Q: What are the two sequences?

A: The target is an acyl carrier protein from Pseudomonadota: MEQVIDKALSDEAIVALLKRAYQFAKPEQADAAGRLTLDSTVESLGIDSLAALEMSGFVEEELDLHFQDDELVAIRSMRDLATLMRKHLDRRH

The starting binder is a nanobody, numbered sequentially along its chain: QVQLQESGGGLVQAGGSLRLSCAASGSIFTLNLMGWYRQAPGKQRELVAHSFSSGSAFYADSVKGRFTISRDNAKNTVYLQMNSLKPEDTAVYYCNAVPYGRRGFPEQYWGQGTQVTVSS

Modelled complex:
Amino acid sequence: MEQVIDKALSDEAIVALLKRAYQFAKPEQADAAGRLTLDSTVESLGIDSLAALEMSGFVEEELDLHFQDDELVAIRSMRDLATLMRKHLDRRH
Amino acid sequence: QVQLQESGGGLVQAGGSLRLSCAASGSIFTLNLMGWYRQAPGKQRELVAHSFSSGSAFYADSVKGRFTISRDNAKNTVYLQMNSLKPEDTAVYYCNAVPYGRRGFPEQYWGQGTQVTVSS
């Protein structure tokens, strides 16, 4: 019987994970992490290439996923990242 | 161990161009982010440009349209073409490499730096 994770995460679960990933990549930005939503942009969060790599790595480890380079560079918002996460979770089986 | 060696820095007049190179040697990663940070006296080190192994690039806003990063994966070398240089571009430029596509905490590798001086 599948229970907590049935192939898709709720927006709330995704946002909670992205807050943790952002705090991992930007530990000095606790206030910004607390205000993160799916509408937050990469620009508004100050996410450069290194922070993007660190956030994506955190998500990949947590969910056992692997993102491609062209997918990573295309992300402009947390909603884009959430869409990418769902895409990979849908393909996993 | 990975070692990074920068070259191509120097003195140039405003409006001029320079090309930086950074060659990686040692235990080279298959997938890595390579590029440059810069640090002017009294300022924090800032990202200038990174190239993913795919060739996709990230640029700081202050250099977009003036700087172009490229890479030769066969030589494990990344190049930064710097055009339309301004006195504000004066800094020590540090090569940076960050492996990715592996689980866990990414490690960063740094070069020793090369000075770029843009005179007005």

All structures and outcomes here are computed, and none has been checked by experiment.

Q: Where does the nanobody sit?

A: On a largely helical surface, where the target's hydrophobic L50, L53 and V73 lie among polar S49 and acidic D48, E54 and D69. The binder reaches it mainly through its CDR2 and CDR3 loops. Each trial is compared with the baseline, the best design so far.

Q: Rate H50N, in CDR2, as positive, negative or null for affinity.

A: Positive, by prediction, so it becomes the baseline. Histidine packs against the target's S49 and hydrogen-bonds to it. The smaller asparagine keeps just the bond, and the pose shifts. Binder framework residue Y37 now packs on the target's D48 and bonds to the side chain and backbone of S49. Binder L33 loses contact with S49, and binder L47 and F58 with D48. Removing the ring plausibly lets the binder settle into a better polar fit around that serine.

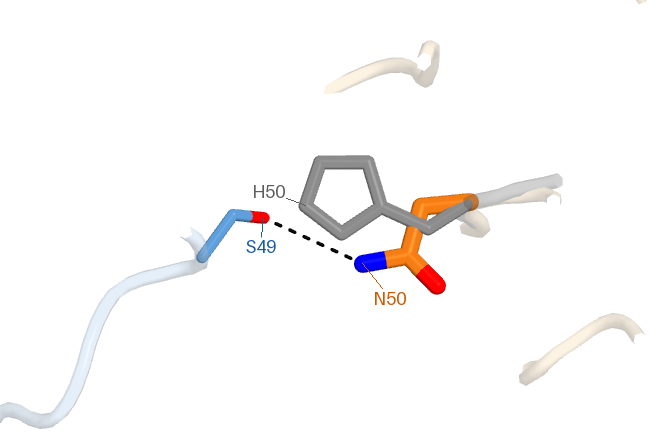
H50N beside target S49, with the old binder laid onto the new pose, the old side chain gray, the new one orange and the target blue. These views use one predicted model apiece and draw its polar contacts as dashes; the discussion ignores those that don't recur across predictions.

Q: What does Y100L, in CDR3, do to the strength of the complex?

A: It is predicted to weaken it greatly. In the shifted pose the tyrosine only grazes the target's L53, yet with leucine the binder has no reliable placement. So slight a contact does not explain the loss.

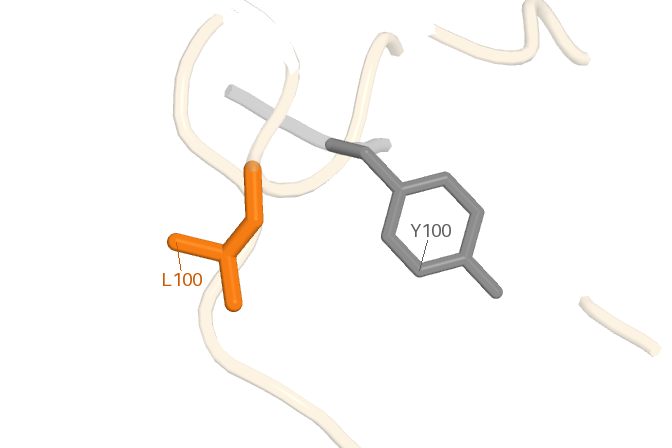
Y100L, with no target residue near enough to draw.

Q: With N32S, in CDR1, would you call the result a stronger or weaker binder?

A: Much weaker, as modelled. The asparagine only brushes the target's L53, but serine leaves the docking uncertain. Contacts offer little explanation, though the amide may help shape its own loop.

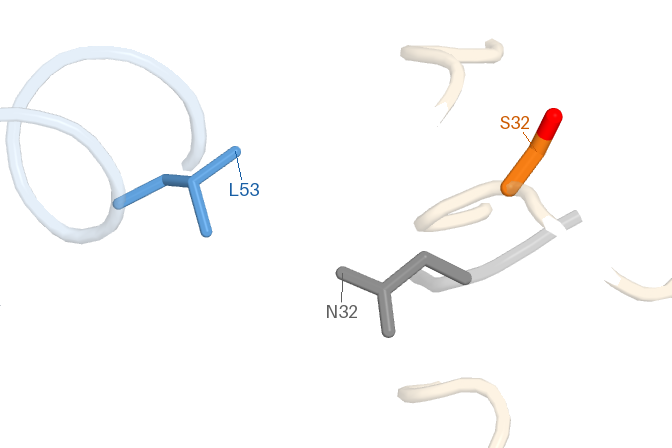
N32S near target L53.

Q: Does S54N, in CDR2, sacrifice binding strength?

A: Yes, a great deal of predicted strength. The serine hydrogen-bonds to the target's D69, while the variant finds no dependable pose. Asparagine can also donate a hydrogen bond, so the short reach of the hydroxyl probably matters.

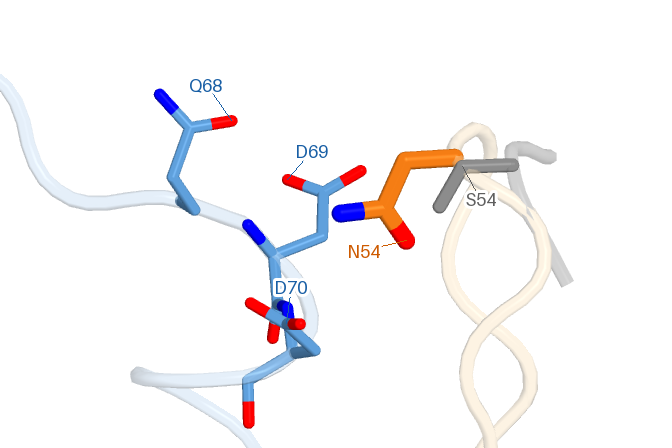
S54N near target Q68, D69 and D70.

Q: Does the V98T variant, in CDR3, retain less affinity than the baseline?

A: Yes, far less is expected. The valine nestles against the target's S49, L50 and L53, and with threonine no convincing complex forms. The two side chains have nearly the same shape, which suggests that a hydroxyl is unwelcome against those leucines.

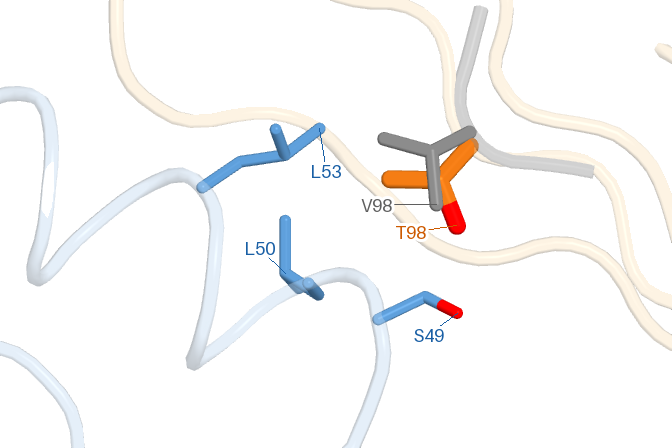
V98T beside target S49, L50 and L53.

Q: Is F58L, in CDR2, neutral for binding?

A: No, it is predicted to be very detrimental. In this baseline the phenylalanine rests on the target's V73 and R76, and leucine leaves the binder without a trustworthy pose. Hydrophobicity alone seems insufficient, perhaps because a shorter, branched chain cannot cover the same surface.

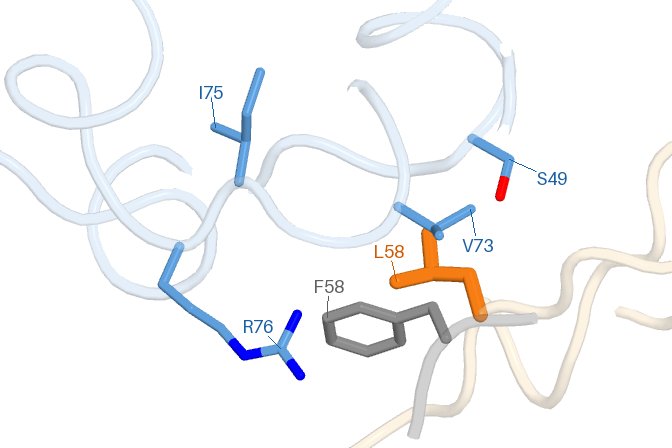
F58L with target S49, V73, I75 and R76.

Q: How would you rate E107Y, in CDR3, for affinity?

A: Strongly negative, most likely. The glutamate has only glancing contact with the target's L50. An aromatic ring might seem a better neighbor for leucine, but the variant's placement becomes unreliable, and the contacts do not say why.

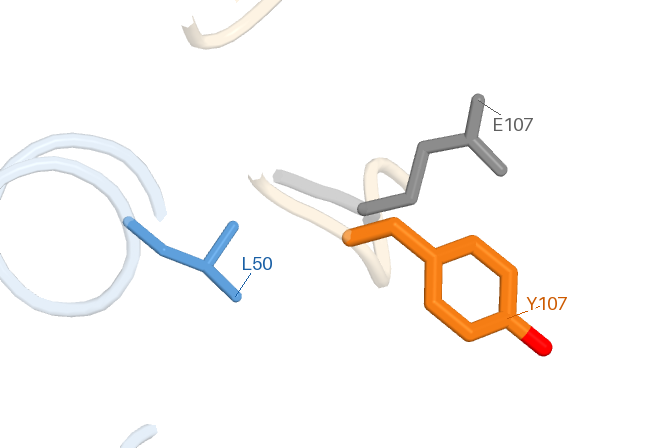
E107Y near target L50.

Q: What does S54K do to the strength of the complex?

A: It weakens it sharply in the prediction. Lysine could in principle replace the serine's hydrogen bond to the target's D69 with a salt bridge, but no clear binding arrangement emerges. Opposite charge apparently cannot make up for so much extra length.

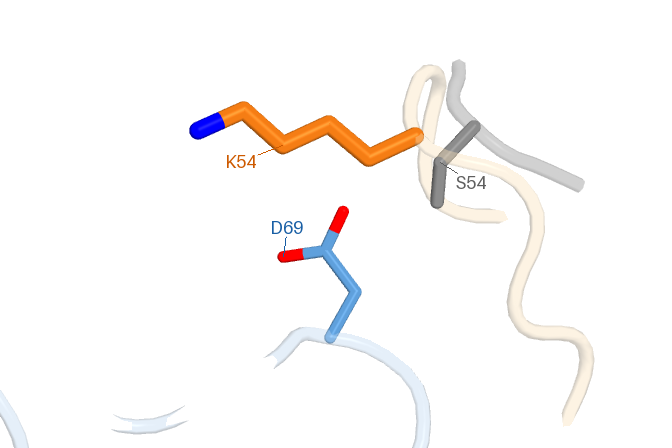
S54K beside target D69.

Q: Would V98Y make a stronger or weaker binder?

A: A far weaker one is predicted. Valine's packing on the target's S49, L50 and L53 gives way to an uncertain pose. Tyrosine brings a large ring and a hydroxyl to a spot that appears to suit something compact and nonpolar.

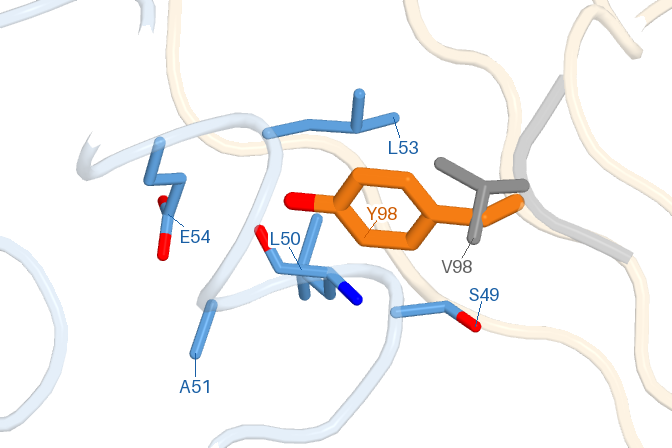
V98Y among target S49, L50, A51, L53 and E54.

Q: Does F52V, in CDR2, cost binding strength?

A: Yes, the computed cost is large. The phenylalanine lies across the target's L53, D69, L72 and V73, and with valine the binder has no settled position. Valine is hydrophobic but probably too small to span that patch.

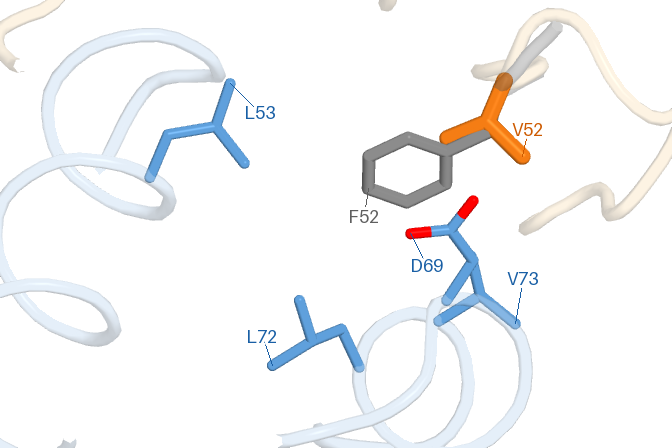
F52V with target L53, D69, L72 and V73.

Q: Does the Y100G variant hold less affinity than the baseline?

A: No, about the same by prediction, and the baseline stays as it is. Glycine skims the target's L53 much as tyrosine does, and binder L33 regains its packing on target S49. The ring therefore looks dispensable, which points to leucine itself as the trouble in Y100L, possibly through its effect on loop shape.

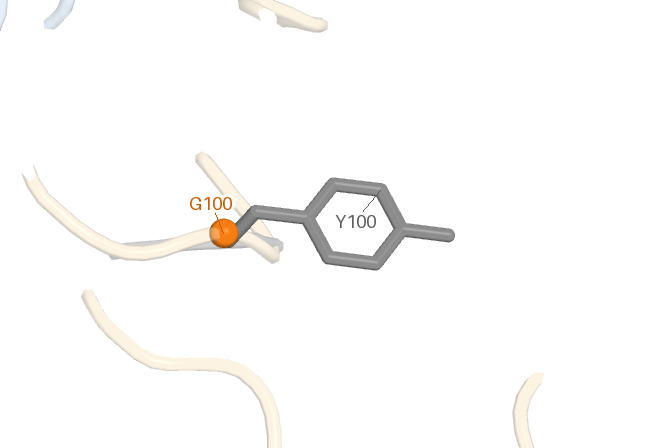
Y100G, with no target residue near enough to draw.

Q: Is F52N a neutral change?

A: No, it is expected to harm binding badly. The ring's packing on the target's L53, D69, L72 and V73 is replaced by no credible pose. Asparagine is both smaller and polar, and together with F52V it suggests a need for a broad hydrophobic face.

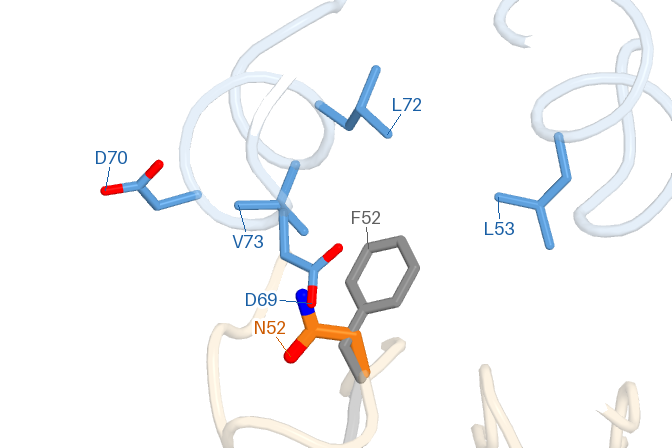
F52N with target L53, D69, D70, L72 and V73.

Q: Is V98E positive, negative or null for affinity?

A: Heavily negative, as computed. Where valine fits against the target's S49, L50 and L53, glutamate yields no reliable complex. Burying a charge against leucines, near the acidic target residues D48 and E54, is likely to be costly.

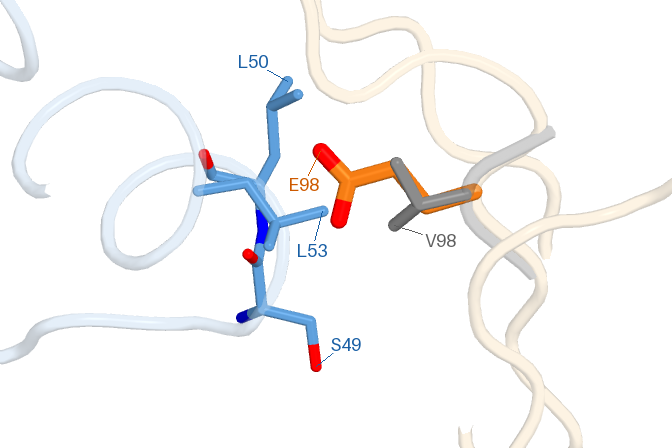
V98E beside target S49, L50 and L53.

Q: How does F58N affect the strength of the complex?

A: Predicted strength falls a long way. Phenylalanine covers the target's V73 and R76, whereas asparagine leaves the pose in doubt. A short polar side chain presumably offers neither the reach nor the nonpolar surface for this spot.

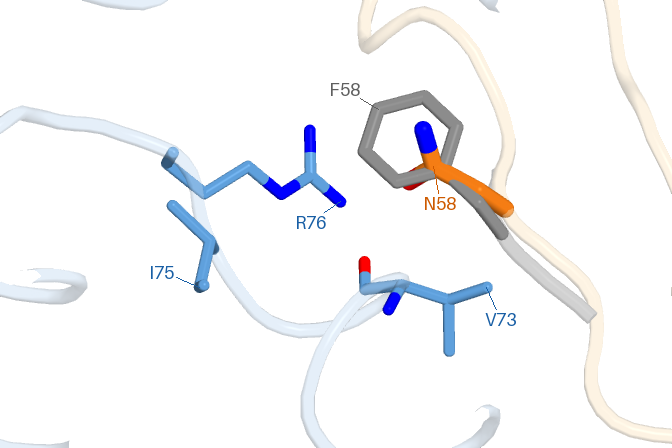
F58N near target V73, I75 and R76.

Q: Would S54E give a stronger or weaker binder?

A: Much weaker, the prediction says. Serine donates a hydrogen bond to the target's D69, and with glutamate the docking is unresolved. Repulsion from target D69 and D70 may contribute, but neutral and positive replacements also fare badly, so size is the likelier common cause.

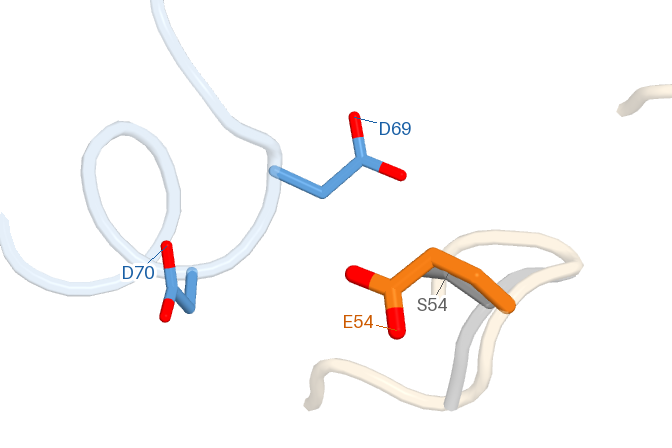
S54E near target D69 and D70.

Q: Does F58M sacrifice binding strength?

A: No, predicted strength improves, and F58M joins H50N in the baseline. Methionine keeps the phenylalanine's packing on the target's V73 and R76. Elsewhere, binder N96 gains a hydrogen bond to target S49, while binder R103 loses one to the backbone of target E60. A long, flexible, unbranched chain may preserve the reach that leucine and asparagine lack while letting the interface adjust.

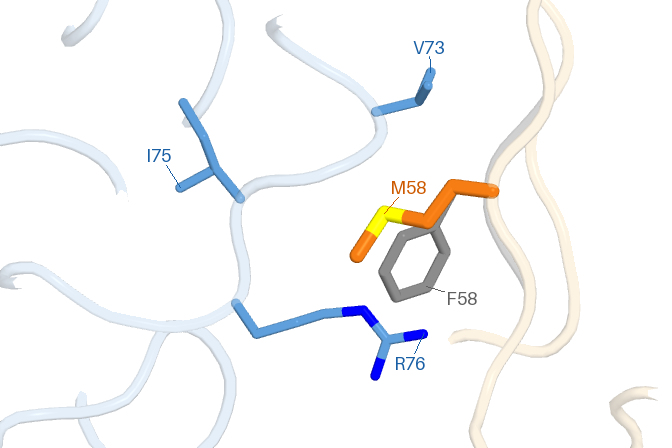
F58M near target V73, I75 and R76.

Q: On this baseline, does Y100L retain less affinity?

A: Yes, far less is predicted. Tyrosine's faint touch on the target's L53 becomes no lasting contact with leucine, and binder Q108 loses its hydrogen bond to the backbone of target L50. That distant loss fits the idea that leucine disturbs CDR3, though it does not prove it.

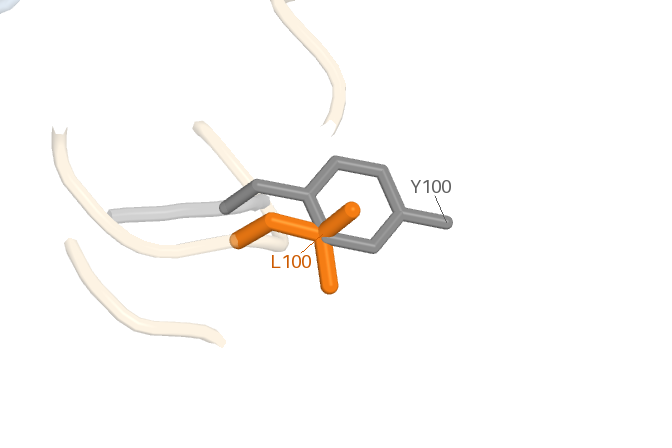
Y100L on the baseline carrying F58M, with no target residue near enough to draw.

Q: Is F105Y, in CDR3, neutral for binding?

A: No, it is modelled as very damaging. Neither ring stays in contact with the target, but binder M58 loses its packing on target R76. Binder E46 also moves away from the like-charged target E43, which should be a relief if anything. The added hydroxyl seems to act indirectly, and these changes only partly explain the drop.

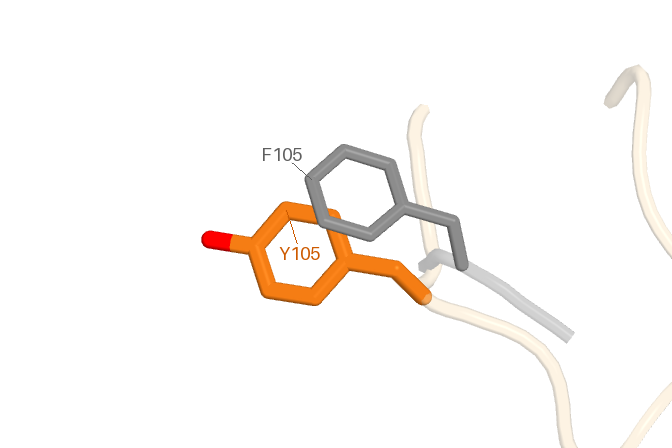
F105Y, with no target residue near enough to draw.

Q: Which design is best overall?

A: The one carrying H50N+F58M: QVQLQESGGGLVQAGGSLRLSCAASGSIFTLNLMGWYRQAPGKQRELVANSFSSGSAMYADSVKGRFTISRDNAKNTVYLQMNSLKPEDTAVYYCNAVPYGRRGFPEQYWGQGTQVTVSS

It is predicted to bind far better than the starting design, although confidence in its interface is only moderate.

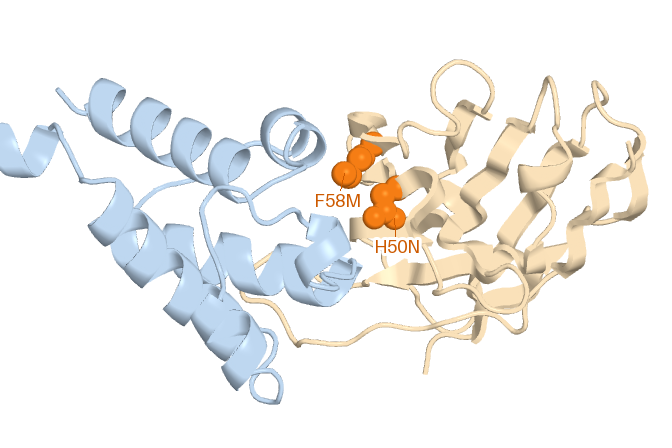
The whole final complex, with the target pale blue, the binder pale orange and the side chains that differ from the start as orange spheres.

Q: What does this target want from a binder?

A: The predictions favor close nonpolar packing surrounded by well-placed hydrogen bonds. On the binder, that means a compact hydrophobic valine at 98 against the target's L50 and L53, a broad ring at 52 over target L53, L72 and V73, and a long nonpolar chain at 58, best of those tried methionine, on target V73 and R76. Small serine suits binder position 54 beside target D69, and asparagine suits position 50, joining binder Y37 and N96 in bonding to target S49.

The final model also has salt bridges from binder R102 to target E60 and D69, and from binder D61 to target R76, with binder Q108 bonding to target D48 and L50. No trial tests these directly.

The predictions disfavor polarity or bulk at binder position 98, smaller side chains at 52, larger ones at 54, and leucine or asparagine at 58. They also warn against treating residues with little target contact as free to change: position 100 tolerates glycine but not leucine, and the substitutions tried at binder N32, F105 and E107 all carry large predicted costs.